# Nanobody design against a Bacteroidota zinc ribbon protein

A loop isoleucine sits where all three CDRs of the starting nanobody meet the target, a zinc ribbon domain-containing protein from Bacteroidota. Every structure and binding outcome here comes from computation, with nothing measured.

Target: MDKELAKYIIKYYGGLLNDYERKAYQHILSMSKLGWRRKNKKLLKAYESKGWISTDPKVLELIKNGTEEFFRITAQRILNDHNEQIFINNCSKCKKLTRTPEARQCRHCGNKWFDESKPE

Starting nanobody: QVQLQESGGGLVQAGGSLRLSCAASGRTFDLFSMGWFRQAPGKEREFVAAVLVNYGTTYYADSVKGRFTISRDNAKNTVFLQMNSLKPEDTAVYYCAGTTDNRVRRGPSSVDYWGKGTQVTVSS

Backbone model:
């Protein structure tokens, strides 16, 4: 899966993560925030007790090949299992991915669109 | 103005393999996805697999996951369906499909362009 598409899906459709994926994502974020402080065992235990990092083998299996691979695999699962809930907001003119599912302007070519769908 | 032409259908024994092709011509820049649907006698047309043209991302019906692989030759606007471990239940007319909507879809009502179909028959 394309790297930018994977990030887009995780960011805007993160409500579709399952429990293990959600814990894995939190673990990634927490370990990134810790940085070099990851060597502090007391701090790691505190994070674990709050559920901000995980020692669950099922969670660690999801992230064993790194953050980028986790995003690709997880976004692919979401697309496979929940495809009808996903709007991939491409610019109709240049076909590049816009910033958000609700964007009405392309950041790449400046194309603008406004949905004039009529209410009932 | 997108035309879709399928090829590669035929008769195969259960456990066998076939490779379908679909060539797109015309205003192919407008396509968001290309894919395959199938229709068995007396049944509704059902989704099989698709590829998102600009991303190369694929998705599959649960009944074909792990057995079928969709791929695309971007230079020629052609998609392929490699069908392995075929079962009698896979017997159907297979239709190439093209969509222009920005949504990831599985319903036949979302398809903007259909091919004429190619018969796949899997004998036991």
């Amino acid at each position: 899966m394309d790297k930018e598409l994977a990030k887009y899906i995780i960011k805007y459709y993160g409500g579709l993560l399952n429990d293990y994926e959600r814990k894995a994502y939190q673990h990634i974020l927490s370990m990134s925030k810790l940085g070099w402080r990851r060597k502090n065992k007391k701090l790691l235990k505190a994070y674990e007790s709050k559920g901000w990092i995980s020692t669950d083998p099922k969670v660690l299996e999801l992230i064993k090949n790194g953050t980028e691979e986790f995003f690709r695999i997880t976004a692919q699962r979401i697309l496979n299992d929940h495809n009808e809930q996903i709007f991939i907001n491409n610019c109709s003119k240049c076909k590049k991915l816009t910033r958000t599912p609700e964007a009405r302007q392309c950041r790449h070519c400046g194309n603008k669109w406004f949905d004039e769908s009529k209410p009932e | 103005q997108v035309q879709l032409q399928e090829s590669g259908g035929g008769l195969v024994q259960a456990g066998g393999s076939l490779r379908l092709s679909c060539a797109a011509s015309g205003r192919t820049f407008d396509l968001f996805s290309m894919g395959w649907f199938r229709q068995a006698p007396g049944k509704e047309r059902e989704f099989v697999a698709a590829v998102l043209v600009n991303y190369g991302t694929t998705y599959y019906a649960d009944s074909v996951k792990g057995r079928f692989t969709i791929s695309r030759d971007n230079a020629k606007n052609t998609v392929f369906l490699q069908m392995n471990s075929l079962k009698p239940e896979d017997t159907a007319v297979y239709y190439c499909a093209g969509t222009t909507d920005n949504r990831v879809r599985r319903g036949p009502s979302s398809v903007d362009y259909w091919g004429k179909g190619t018969q796949v028959t899997v004998s036991s």

Numbering is sequential along each chain, without an antibody scheme. All substitutions are in the binder. At the start, binder Phe32, Tyr55 and Val104 pack on that isoleucine, target Ile88, while CDR2 and CDR3 also reach the helix carrying target Gln76, Leu79 and Asn83.

Candidate 1. With p.Thr58Asp, the modelled complex seems about as tightly bound. This CDR2 residue hydrogen-bonds to target Gln76 through its backbone, which aspartate does equally well. Binder Arg103 gains a salt bridge to target Glu120 without evident benefit, and the starting design stays.

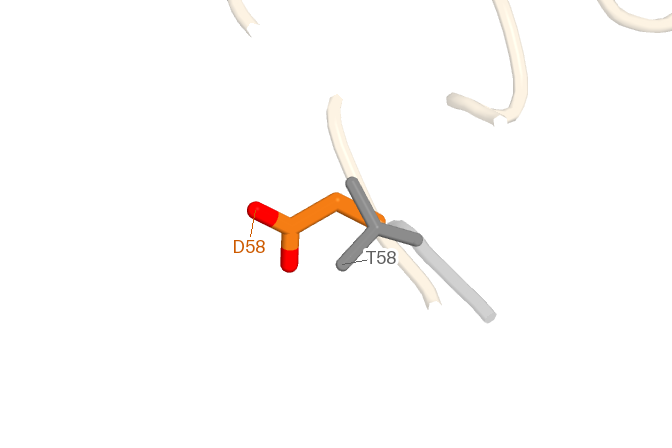
The p.Thr58Asp site, with no target residue close enough to draw; close-ups show old side chains gray, new ones orange and target residues blue. In every panel, a dashed line is a polar contact in that particular model; only those that persist from model to model count as bonds in the text.

Candidate 2. Compared with the running best, the binder carrying p.Asn54Glu and p.Arg103Ala shows a predicted loss of affinity. Asn54 in CDR2 originally grazes target Asn90 and Lys95, and Arg103 in CDR3 packs on target Phe87. The new pose is uncertain, and neither substitution can be singled out. Both are dropped.

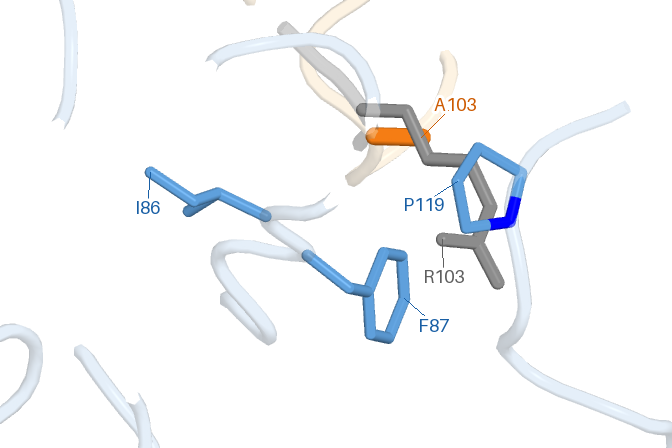
The p.Arg103Ala substitution near target Ile86, Phe87 and Pro119.

Candidate 3. Once p.Leu52Val is made, the predicted interaction is undermined. Leucine in CDR2 lightly touches target Leu79 and Ile88. Shorter, beta-branched valine may support that hydrophobic junction less well, though no reliable pose confirms this. Leucine stays.

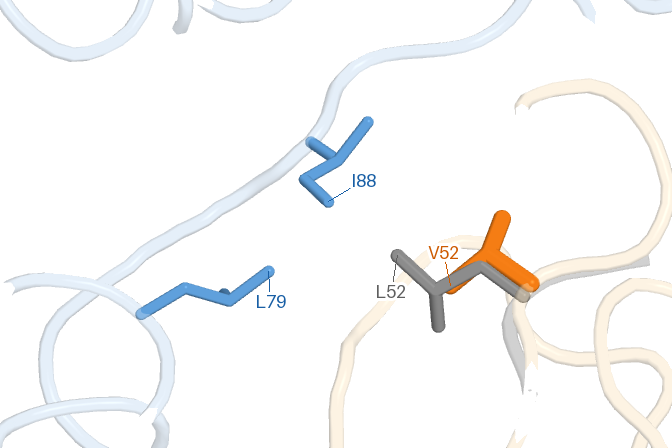
The p.Leu52Val substitution near target Leu79 and Ile88.

Candidate 4. For p.Phe29Tyr, computed affinity is essentially flat. The CDR1 ring still packs on target Lys95, and tyrosine adds a hydrogen bond to the backbone of target Lys93, perhaps only replacing one with water. Phenylalanine is retained.

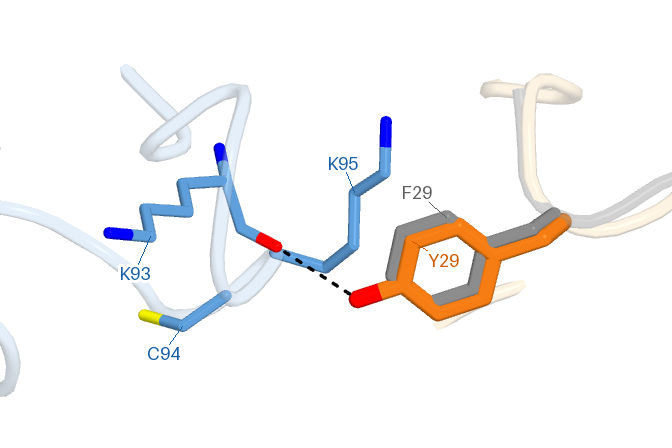
The p.Phe29Tyr substitution beside target Lys93, Cys94 and Lys95.

Candidate 5. Owing to p.Leu52Tyr and p.Tyr55Trp together, the modelled complex weakens. Binder Tyr55 originally packs on target Asp2, Leu5, Ile88 and Asn90 and hydrogen-bonds to Asn90, with binder Leu52 also near Ile88. Two larger side chains may crowd this area, but the pose is unreliable and their effects are inseparable. Neither is kept.

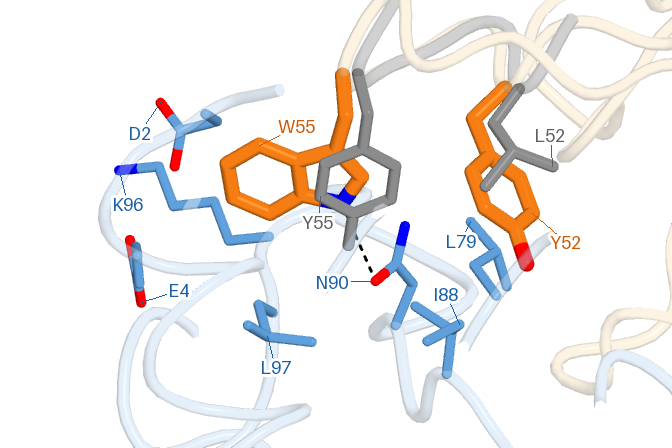
The p.Leu52Tyr and p.Tyr55Trp substitutions near target Asp2, Leu79, Ile88 and Asn90.

Candidate 6. Relative to the running best, p.Thr57Phe makes the nanobody a better predicted binder. Threonine in CDR2 packs only on target Leu79, whereas phenylalanine covers Met1, Leu5, Ala6, Ala75, Gln76 and Leu79. The ring appears to fill a largely hydrophobic patch between two helices. Binder Tyr55 also gains a backbone hydrogen bond with target Asp2, while binder Asn102 loses one with Ile88. This becomes the running best.

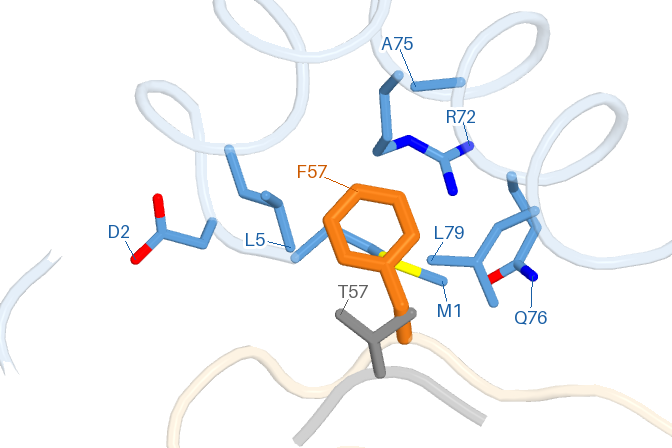
The p.Thr57Phe substitution among target Met1, Leu5, Ala75, Gln76 and Leu79.

Candidate 7. With p.Tyr59Phe and p.Asn102Arg, the complex seems more tightly bound in the model. Position 59 in CDR2 keeps target Leu79 but releases Asn83. In CDR3, arginine keeps asparagine's contacts with target Phe87 and the Asn90 backbone, adds packing on Asn90 and a hydrogen bond to Asn89, and restores backbone pairing with Ile88. Binder Lys65 loses its salt bridge to target Asp81. Credit belongs to the pair, and both carry forward.

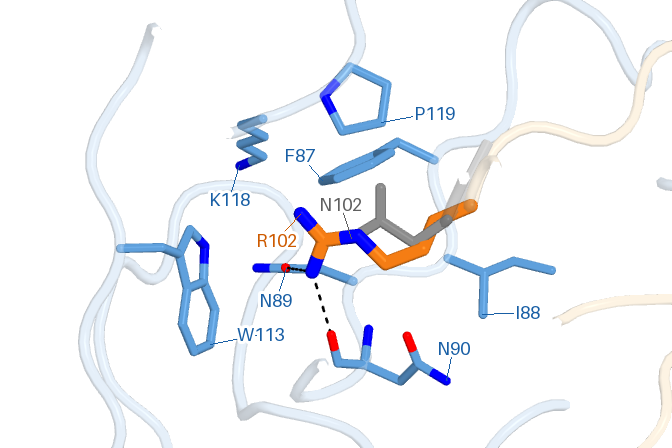
The p.Asn102Arg substitution beside target Phe87, Ile88, Asn89 and Asn90.

Candidate 8. Against the running best, the binder carrying p.Gly56Ser shows a large loss of predicted affinity, with no dependable pose. Glycine only brushes target Met1, but lies between the binder's Tyr55 and Phe57. CDR2 may need its backbone freedom or small size to seat both rings. Glycine stays.

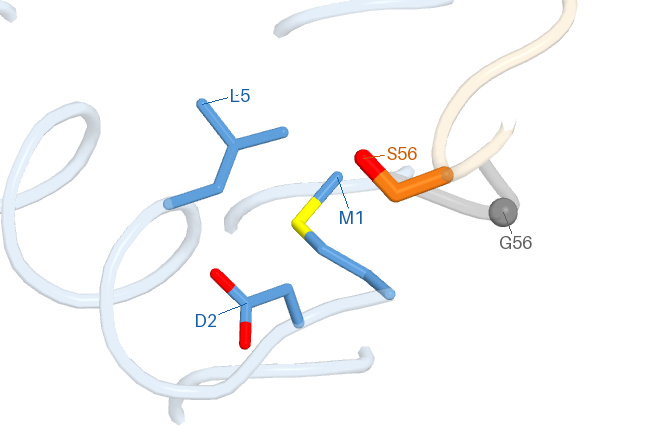
The p.Gly56Ser substitution near target Met1, Asp2 and Leu5.

Candidate 9. Once p.Arg102Tyr is made, the predicted interaction is roughly preserved. Yet arginine's contacts along target Phe87 to Asn90 give way to a light touch on Ile88. Those contacts therefore look dispensable, or are offset, perhaps by binder Tyr55 packing on target Asn90. Arginine remains.

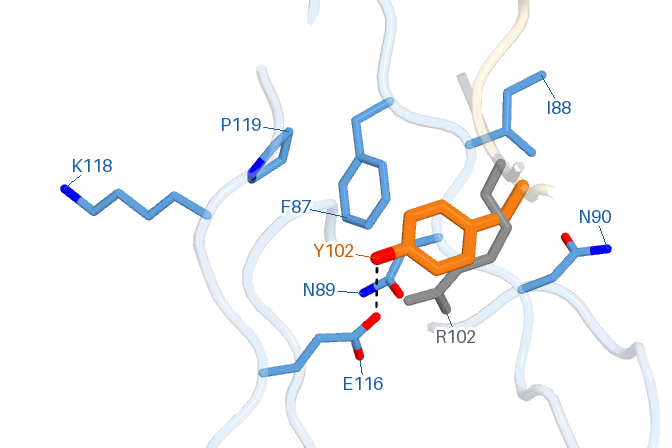
The p.Arg102Tyr substitution beside target Phe87, Ile88, Asn89 and Asn90.

Candidate 10. For p.Asp101Pro, computed affinity is sharply down. Neither residue contacts the target consistently, but binder Val104 loses its backbone hydrogen bond to target Asn83. That bond also disappears harmlessly in candidate 9, so it hardly explains the drop. Proline may instead distort CDR3, and it is discarded.

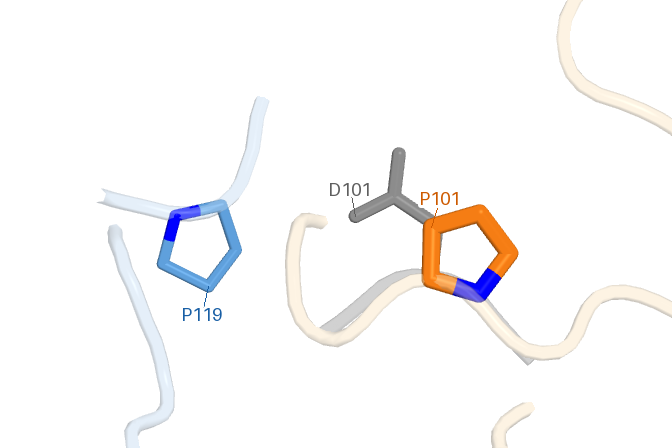
The p.Asp101Pro substitution near target Pro119.

Candidate 11. Owing to p.Phe57Ser, the predicted complex weakens. Packing across the helical patch shrinks to glancing contact with target Met1, Leu5, Gln76 and Leu79. Like threonine, serine is probably too small and polar to cover it. Phenylalanine stays.

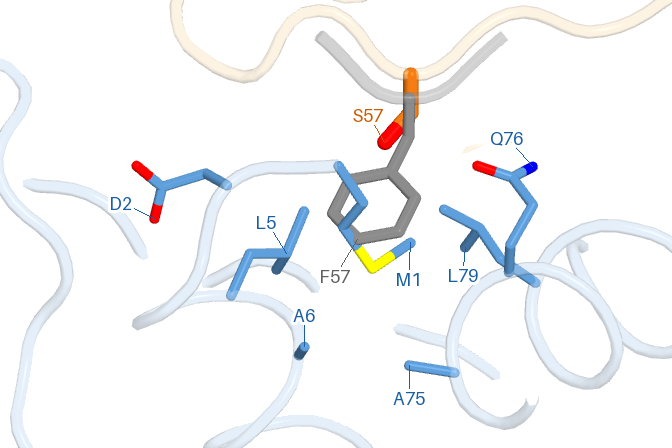
The p.Phe57Ser substitution facing target Met1, Leu5, Gln76 and Leu79.

Candidate 12. Relative to the running best, p.Phe57Leu makes the nanobody a poorer predicted binder. Leucine keeps only target Met1 from the patch, and binder Tyr55 loses its backbone bond with target Asp2. New contacts from binder Arg102 to target Glu116 and Pro119 do not compensate. Hydrophobicity alone seems insufficient without the ring's breadth, and phenylalanine is retained.

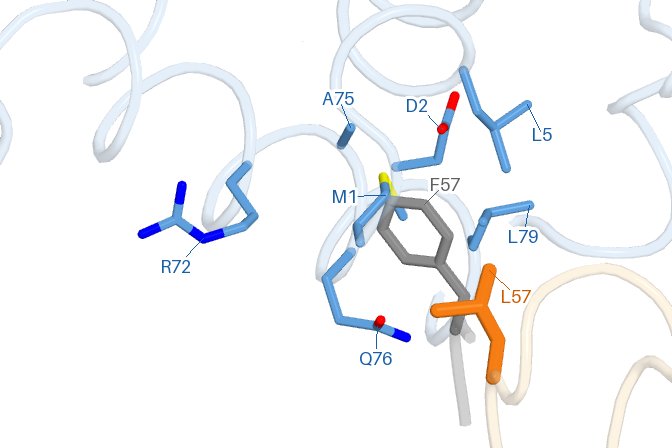
The p.Phe57Leu substitution facing target Met1, Leu5, Ala75 and Leu79.

Candidate 13. With p.Phe59Trp, the modelled complex seems more loosely bound. Tryptophan packs on target Asn83 in place of Leu79, and binder Tyr55 and Val104 each lose a hydrogen bond. Although binder Leu52 and Val104 gain packing, the larger ring may fit poorly against the helix. It is dropped.

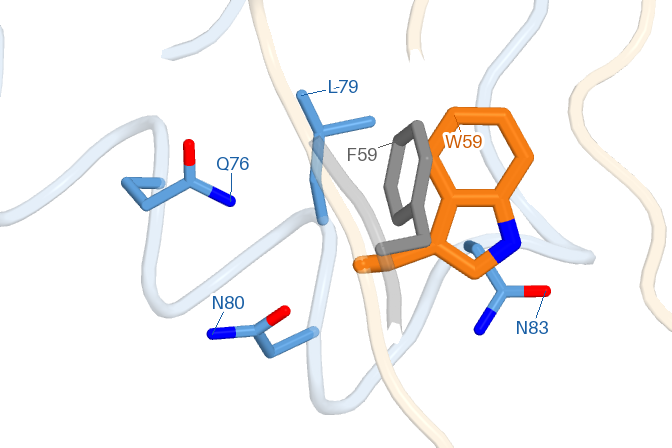
The p.Phe59Trp substitution beside target Leu79, Asn80 and Asn83.

Candidate 14. Compared with the running best, the binder carrying p.Phe32Leu shows a predicted gain in affinity. This CDR1 position gives up packing on target Ile88 and makes no lasting contact. However, binder Val104 regains Ile88 and binder Asp30 forms a salt bridge with target Lys95, while binder Tyr55 loses hydrogen bonds to Asn90 and Lys95. The smaller side chain may let the loops settle differently. This becomes the running best.

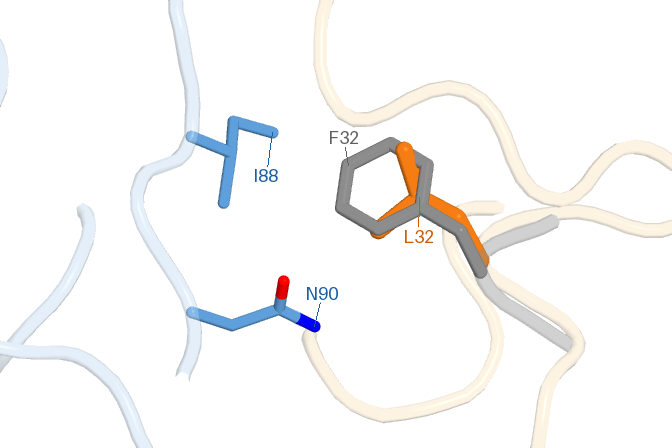
The p.Phe32Leu substitution near target Ile88 and Asn90.

Candidate 15. Once p.Arg103Tyr and p.Val104His are made, the predicted interaction is severely undermined. Tyr103 packs on target Ile86 and Phe87 but loses arginine's packing and hydrogen bond at Glu84. His104 keeps target Ile88 and the backbone bond to Asn83, but no longer packs on Asn83. Lost positive charge near the glutamate, or a polar ring against Ile88, could contribute, though neither is isolated. Both are dropped.

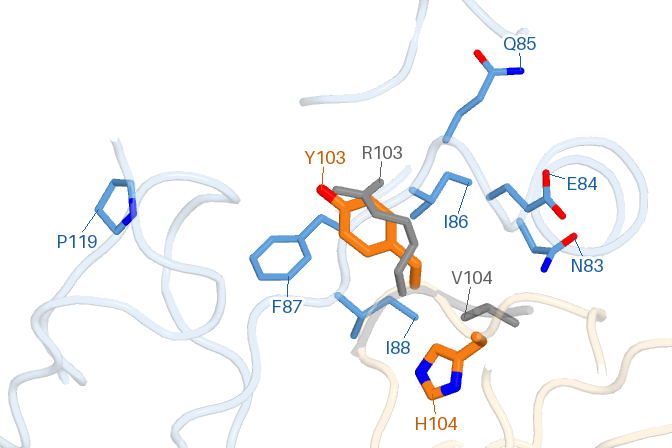
The p.Arg103Tyr and p.Val104His substitutions along target Asn83 to Ile88.

The best design overall is candidate 14, combining p.Phe32Leu, p.Thr57Phe, p.Tyr59Phe and p.Asn102Arg. It is predicted to bind far better than the start, with moderate confidence in its interface.

Final nanobody: QVQLQESGGGLVQAGGSLRLSCAASGRTFDLLSMGWFRQAPGKEREFVAAVLVNYGFTFYADSVKGRFTISRDNAKNTVFLQMNSLKPEDTAVYYCAGTTDRRVRRGPSSVDYWGKGTQVTVSS

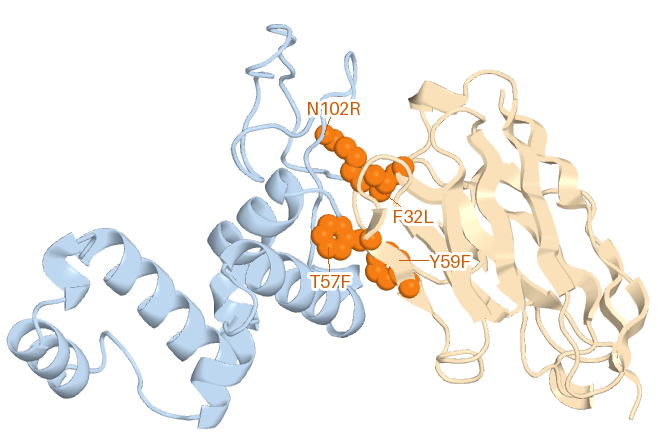
The final complex, with target pale blue, binder pale orange and side chains differing from the start as orange spheres.

For this target, the predictions favor phenylalanine at binder position 57, covering the patch around target Leu5, Ala75 and Leu79, alongside binder Leu52, Tyr55, Gly56 and Phe59. CDR3 holds target Asn80 to Asn90 through Arg102, Arg103, Val104 and Arg106, with tyrosine tolerated at 102; the case for 103 and 104 rests on paired substitutions. In CDR1, the models favor leucine at 32 and accept phenylalanine or tyrosine at 29, which joins binder Asp30 against target Lys95. They disfavor smaller residues at 57, valine at 52, tryptophan at 59 and, most strongly, serine at 56, proline at 101 and the Tyr103–His104 pair.